The target is a PucR C-terminal helix-turn-helix domain-containing protein from Streptomyces.

Target sequence: MATQPLLLQSEPARSAPADRSAPVRPLLPGFVALAACAGPVAPTRSWAVLGVQAMGYTDHALTRVIGRFCGRGTMVRLNGGRGHVLAPAGDRQQALRLAHRMRTEFGDAVWISVTWRPYAELAGGVREAEDVLRVVCALGRQPGVHQLDDVAVELAVASNLEVSRRLAALIEPVVKRPELLRTLEALIAADGNRARAAADLIIHRSTIDYRLGRIEALTGHSPVRVRGLQTLCTALAAHALTRPRSASPSEA

Starting nanobody, numbered sequentially along the chain: QVQLVESGGGSVQAGGSLRLSCAASGTNGIIFGMGWFRQAPGKEREGVAALALRSGDTYYADSVKGRFTVSLDNAKNTVYLQMNSLKPEDTALYYCAAAQENSDDYLKPENYDYWGQGTQVTVSA

Predicted structure:
Amino acid sequence: MATQPLLLQSEPARSAPADRSAPVRPLLPGFVALAACAGPVAPTRSWAVLGVQAMGYTDHALTRVIGRFCGRGTMVRLNGGRGHVLAPAGDRQQALRLAHRMRTEFGDAVWISVTWRPYAELAGGVREAEDVLRVVCALGRQPGVHQLDDVAVELAVASNLEVSRRLAALIEPVVKRPELLRTLEALIAADGNRARAAADLIIHRSTIDYRLGRIEALTGHSPVRVRGLQTLCTALAAHALTRPRSASPSEA
Amino acid sequence: QVQLVESGGGSVQAGGSLRLSCAASGTNGIIFGMGWFRQAPGKEREGVAALALRSGDTYYADSVKGRFTVSLDNAKNTVYLQMNSLKPEDTALYYCAAAQENSDDYLKPENYDYWGQGTQVTVSA
Repeated sequence: MATQPLLLQSEPARSAPADRSAPVRPLLPGFVALAACAGPVAPTRSWAVLGVQAMGYTDHALTRVIGRFCGRGTMVRLNGGRGHVLAPAGDRQQALRLAHRMRTEFGDAVWISVTWRPYAELAGGVREAEDVLRVVCALGRQPGVHQLDDVAVELAVASNLEVSRRLAALIEPVVKRPELLRTLEALIAADGNRARAAADLIIHRSTIDYRLGRIEALTGHSPVRVRGLQTLCTALAAHALTRPRSASPSEA
Repeated sequence: QVQLVESGGGSVQAGGSLRLSCAASGTNGIIFGMGWFRQAPGKEREGVAALALRSGDTYYADSVKGRFTVSLDNAKNTVYLQMNSLKPEDTALYYCAAAQENSDDYLKPENYDYWGQGTQVTVSA
């Protein structure tokens, strides 16, 4: 009982003790102060802006974890195990430390996006953190801390439906051919090193060269050139976004 | 936030046609699906037609399959619902919705995050 009720305030708009200004309520609806992190609020120049998606957590559990390490002025907006955290932070490193601390407290059950923004840009920061989180999850990336730079290309593609659909179509002939798809994936995992990719696949160098030539013939892009491999990587990401869950065997 | 505005509703005789439009605007987030839903008075909102934006796949309720067509105009950020061979049973308030998560069922309202205010369709016998 006593360990639960004070982790999430439900009075964001009307909590007006004398002498205090509301923190971020006027700019960003739905954020509430955590009781464990409450205190006098003044306009803070800059903020950590985090997106959070926690597998298997209720909003109460998520709030409880955040409350164990939140700083003064921390605000949250949570719904269904997903949401945002706003916390004052004097610089980008402080924002990153908060994100990594949150990762440590949740373990491998959480995806976190993080950015750092001045007060005037908080709405844009929330949008950025949300977009990064949604792309990371849609691509099936590992739990952990993610930033815009980690998925900038993928996010740019995802934000443009025409380009995304064109790139997904570009790679479709390769995706339909499992040996070619595995070969391209192995090359990407080997950072473009053909010898390592061939070893990982347990195939001869001539076999991988033949398959890479087929990929180039089918797509018009060479996987052994930097620009070609970049295009193919991006196309695989765009294609991953097309998959309805019914096409994958019970994968969430 | 994504804002959705429907238009094109109205009254038509049975057997007639209407085309609904849904214009999407605002700060673009990552959107995976757009759908059309309807609600008759006293009934629950039900899925009518939807588009998986990333694949281009379309989905239809059995009651409208073959009569309704959903489509997207990327250049205008607009989703259309072409409704042909309308029946009095199609009378309802029609809503456009957008989903921020990929889904295995784009006809379920609970999978959608943004909603328009609705446009009335009335089909006279």

Every structure here, and every verdict on whether binding rises or falls, is computed rather than measured.

In round 1, introduce Asn28Gly and what you get is a predicted improvement in binding. In the nanobody's CDR1, Asn28 only grazes the target's Arg127. Glycine grazes both Arg127 and Asp131, and the pose shifts. Such faint contacts explain little, but glycine's flexibility may let the loop settle more comfortably. This variant becomes the baseline.

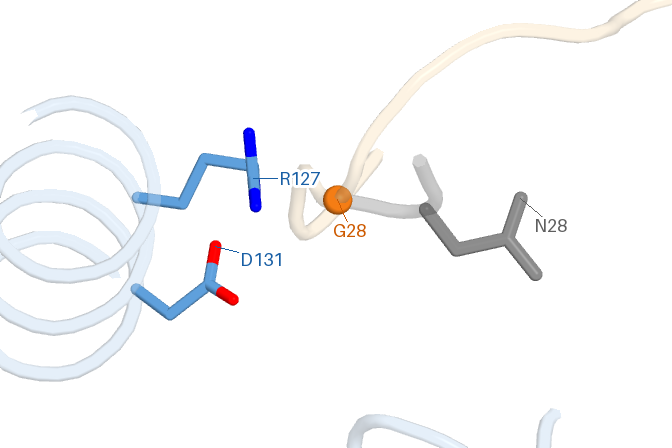
Asn28Gly near the target's Arg127 and Asp131, with the old side chain in gray, the new one in orange and target residues in blue. Only one of the repeated predictions is pictured each time, with dashes for its possible hydrogen bonds; the text goes by what most predictions agree on, which may be fewer bonds.

Round 2 combines Ile30Leu in CDR1 with Gln100Arg in CDR3, which together are expected to strengthen the complex. Leu30 keeps isoleucine's contacts with the target's Asp131, Leu155 and Ala158, trades Arg134 for Ser159, and adds a backbone hydrogen bond to Asp131. Gln100 had a hydrogen bond to the target's Glu130, whereas Arg100 forms salt bridges with Glu130 and Asp131, rests against Arg127 and makes a backbone hydrogen bond to Arg134. A positive charge suits that acidic pair, despite the like charge of Arg134 nearby. Neither mutation can take sole credit, and both join the baseline.

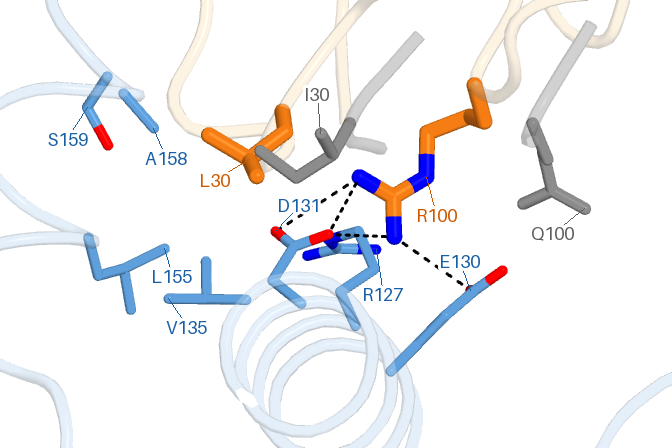
Ile30Leu and Gln100Arg with the target's Glu130, Asp131, Leu155 and Ala158.

Taken alone, round 3's Ser55Tyr variant is predicted to bind far less tightly than the baseline. Ser55, in CDR2, just brushes the target's Thr242. With tyrosine there, the nanobody cannot be placed reliably, perhaps because the ring has too little room. Serine stays.

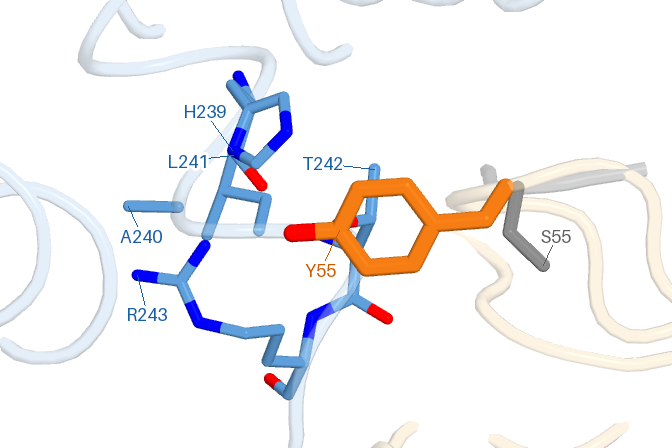
Ser55Tyr laid onto the earlier pose, beside the target's Leu241, Thr242 and Arg243.

Under round 4's Leu30Tyr and Ser55Ala, modelled binding is much worse. No dependable pose emerges. Tyrosine may be too bulky for leucine's place against the target's Leu155 and Ala158, while alanine removes a hydroxyl near Thr242. Either could be responsible, and both are dropped.

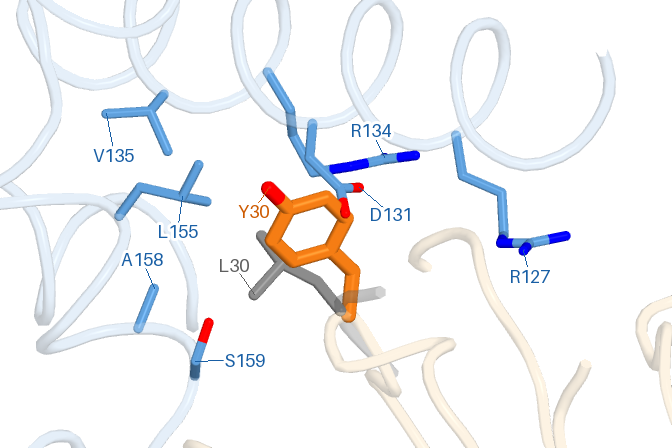
Leu30Tyr laid onto the earlier pose, among the target's Asp131, Leu155 and Ala158.

In round 5, pair Gly29His with Ser55Tyr and you get a steep decline in predicted binding. Gly29 barely reaches the target's Arg127 and Asp131, and the variant has no trustworthy pose. Ser55Tyr did the same by itself, so we learn little about the histidine. The baseline stands.

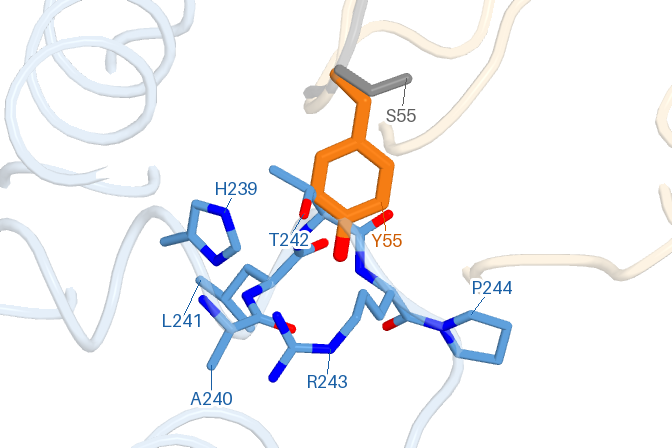
Ser55Tyr laid onto the earlier pose, near the target's Leu241 through Pro244.

Round 6 brings Asn102Thr and Ser103Asp to CDR3, and they are expected to weaken the complex greatly. Asn102 hydrogen-bonds to the target's backbone at Leu241 and Arg243 and lies against Pro244, while Ser103 has no lasting contact. The variant's position is uncertain. Shorter, branched threonine plausibly cannot reproduce the amide's bonds, though the new negative charge could also matter. Neither is kept.

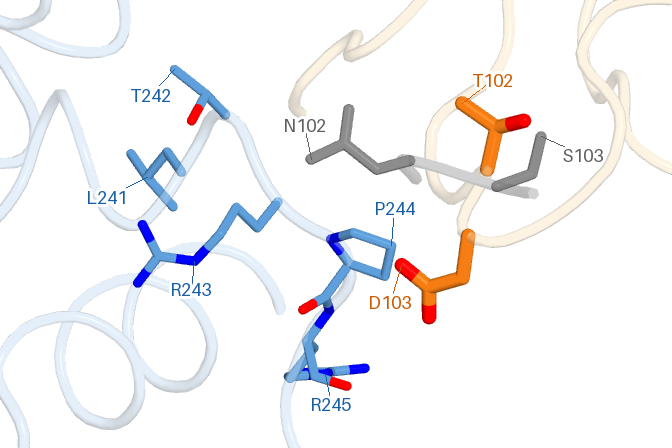
Asn102Thr and Ser103Asp laid onto the earlier pose, by the target's Leu241, Arg243 and Pro244.

Round 7's variant, Gly29Pro with Gly56Ile, is predicted to bind less tightly than the baseline. Pro29 gains firmer contact with the target's Arg127, while Ile56 loses glycine's faint touch on Arg165. Meanwhile, the nanobody's Arg100 loses its contact with Arg127 and its salt bridge to Asp131. Replacing flexible glycines may cost more than the proline contact repays, so both glycines remain.

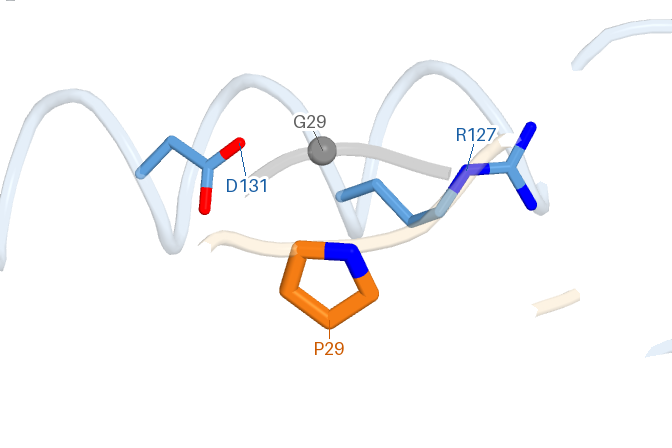
Gly29Pro beside the target's Arg127 and Asp131.

Under round 8's Leu51Tyr and Arg54Tyr, both in CDR2, computed binding is better. Leu51 had no stable contact, but Tyr51 reaches the target's Arg165, lying against it and forming a hydrogen bond. Tyr54 preserves arginine's hydrogen bond to the target's Ala158 backbone and its contacts with Leu161, Leu241 and Thr242, and also nestles against Ala158 and Ser164. An aromatic ring with a polar tip seems well suited to this largely nonpolar patch. The pose shifts, restoring a contact between the nanobody's Phe32 and the target's Ala138. Both tyrosines enter the baseline, with their separate contributions unknown.

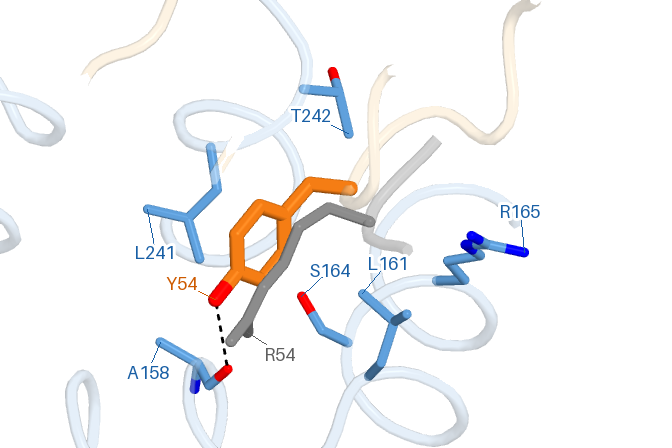
Arg54Tyr among the target's Ala158, Leu161, Ser164, Leu241 and Thr242.

In round 9, introduce Leu30Phe and Asn102Gln and predicted binding falls sharply. No convincing pose is found. Phenylalanine may crowd the target's Leu155 and Ala158, and glutamine's extra carbon may misalign the amide with the backbone of Leu241 and Arg243. The effects cannot be separated, and the baseline holds.

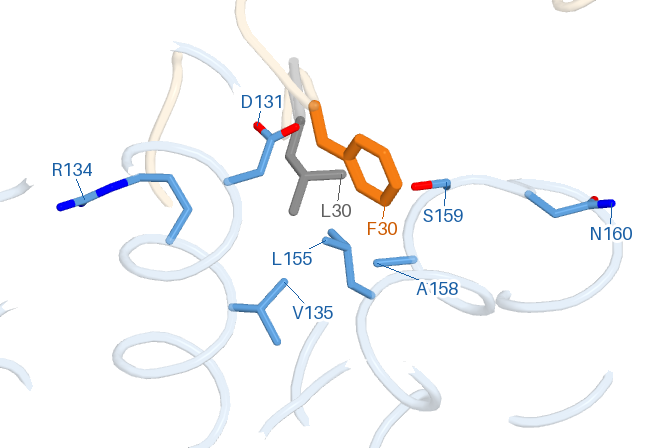
Leu30Phe laid onto the earlier pose, near the target's Asp131, Leu155 and Ala158.

Round 10's Leu30Ile and Gly56Arg are expected to leave the complex far weaker. The variant cannot be positioned with confidence. Isoleucine did contact the target's Leu155 and Ala158 in the starting design, so suspicion leans toward Arg56, which puts bulk and positive charge near the target's Arg165. That remains an inference, and both are discarded.

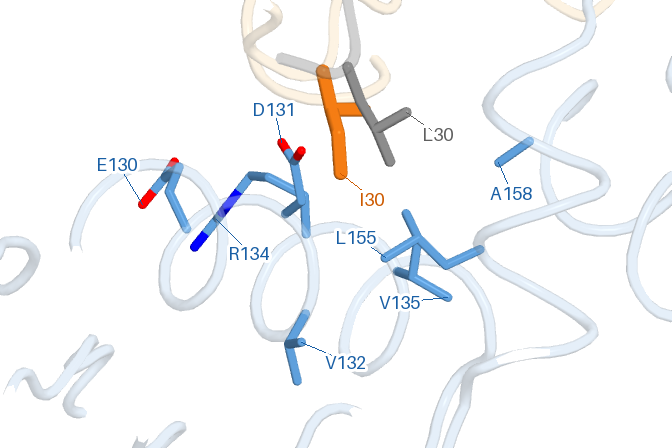
Leu30Ile laid onto the earlier pose, near the target's Asp131, Leu155 and Ala158.

Round 11's variant, Tyr54His with Glu101Asp, is modelled as binding much less tightly than the baseline. His54 keeps most of tyrosine's neighbors and hydrogen-bonds to the target's Ser164, but loses the bond to the Ala158 backbone. Asp101 retains glutamate's salt bridges to the target's Arg82 and Arg134 without its close packing against them. The nanobody's Arg100 also loses its bridge to Asp131. Both replacements are shorter, which suggests that reach matters as well as chemistry. Neither carries forward.

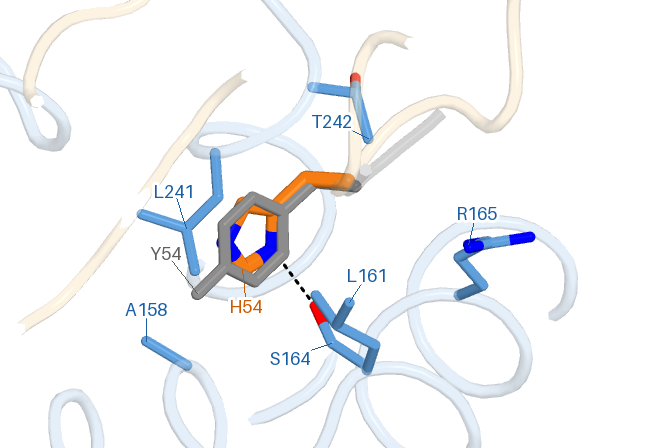
Tyr54His among the target's Ala158, Leu161, Ser164 and Leu241.

Under round 12's Gly28Leu and Leu53Glu, predicted binding is far worse. Position 28 has no consistent contact before or after, and Glu53 keeps leucine's contact with the target's Leu161 and its backbone hydrogen bond to Arg165. The contacts therefore don't explain the drop. Lost loop flexibility or a charge against nonpolar Leu161 might. The baseline is unchanged.

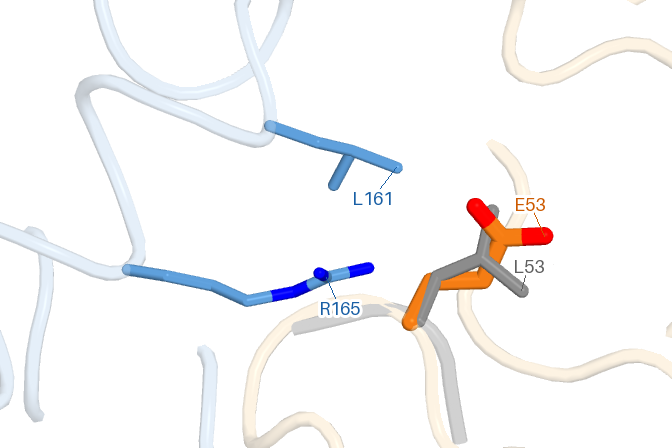
Leu53Glu beside the target's Leu161 and Arg165.

In round 13, introduce Phe32Ile and you get a large decline in computed binding. Phe32, in CDR1, sits against the target's Ala138 and Leu241, and with isoleucine no reliable pose appears. Being hydrophobic is apparently not enough here, so phenylalanine stays.

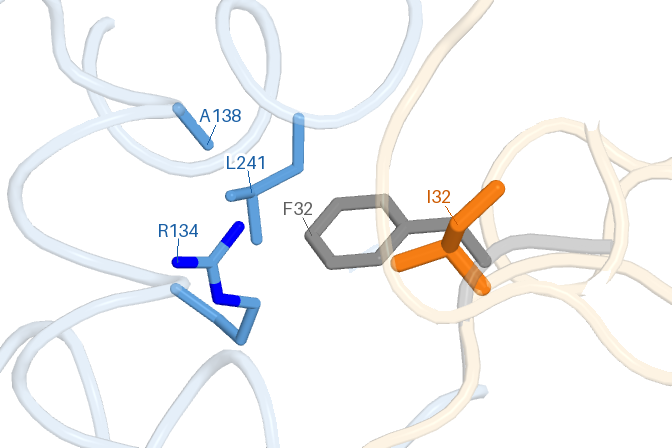
Phe32Ile laid onto the earlier pose, near the target's Arg134, Ala138 and Leu241.

Round 14's Phe32Val is expected to weaken the complex severely. Valine loses the target's Ala138 and only skims Arg134 and Leu241. The pose shifts, giving the nanobody's Gly28 and Arg100 hydrogen bonds to Arg127 and bringing Leu30 against Leu241, but these evidently do not compensate. As with isoleucine, the ring's size and flat shape seem to be missed, and the mutation is dropped.

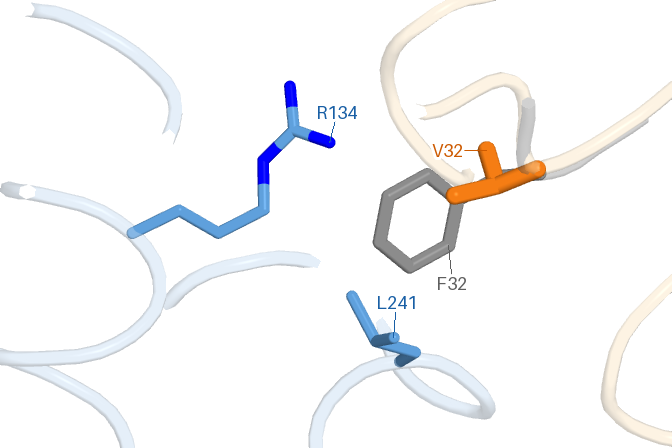
Phe32Val near the target's Arg134 and Leu241, with the old binder laid onto the new pose.

The best design overall is the round 8 baseline, carrying Asn28Gly, Ile30Leu, Leu51Tyr, Arg54Tyr and Gln100Arg. It is predicted to bind far better than the starting nanobody, with moderate confidence in its modelled interface.

Final sequence: QVQLVESGGGSVQAGGSLRLSCAASGTGGLIFGMGWFRQAPGKEREGVAAYALYSGDTYYADSVKGRFTVSLDNAKNTVYLQMNSLKPEDTALYYCAAARENSDDYLKPENYDYWGQGTQVTVSA

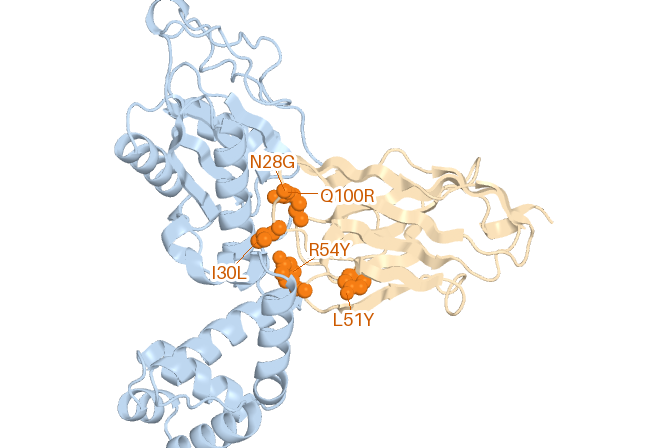
The final complex, with the target in pale blue, the nanobody in pale orange and side chains that differ from the start as orange spheres.

For this target, the predictions favor a nonpolar center with well-placed polar contacts around it. In CDR1, that means glycine at 28, leucine at 30 against the target's Leu155 and Ala158, and phenylalanine at 32 against Ala138 and Leu241. In CDR2, it means tyrosine at 51 for the target's Arg165, leucine at 53 for Leu161, and tyrosine at 54 to cover Leu161 and Leu241 while bonding to the Ala158 backbone. In CDR3, arginine at 100 meets the target's Glu130 and Asp131, glutamate at 101 meets Arg82 and Arg134, and asparagine at 102 bonds to the backbone of Leu241 and Arg243. The nanobody's Asp113 also pairs with the target's Arg82.

The clearest things to avoid are smaller branched side chains at nanobody position 32 and tyrosine at 55, each of which scores poorly by itself. More tentatively, since these mutations came in pairs, the predictions disfavor rings at 30, a charge at 53, shorter side chains at 54 and 101, replacing Asn102, and giving up the glycines at 28, 29 and 56.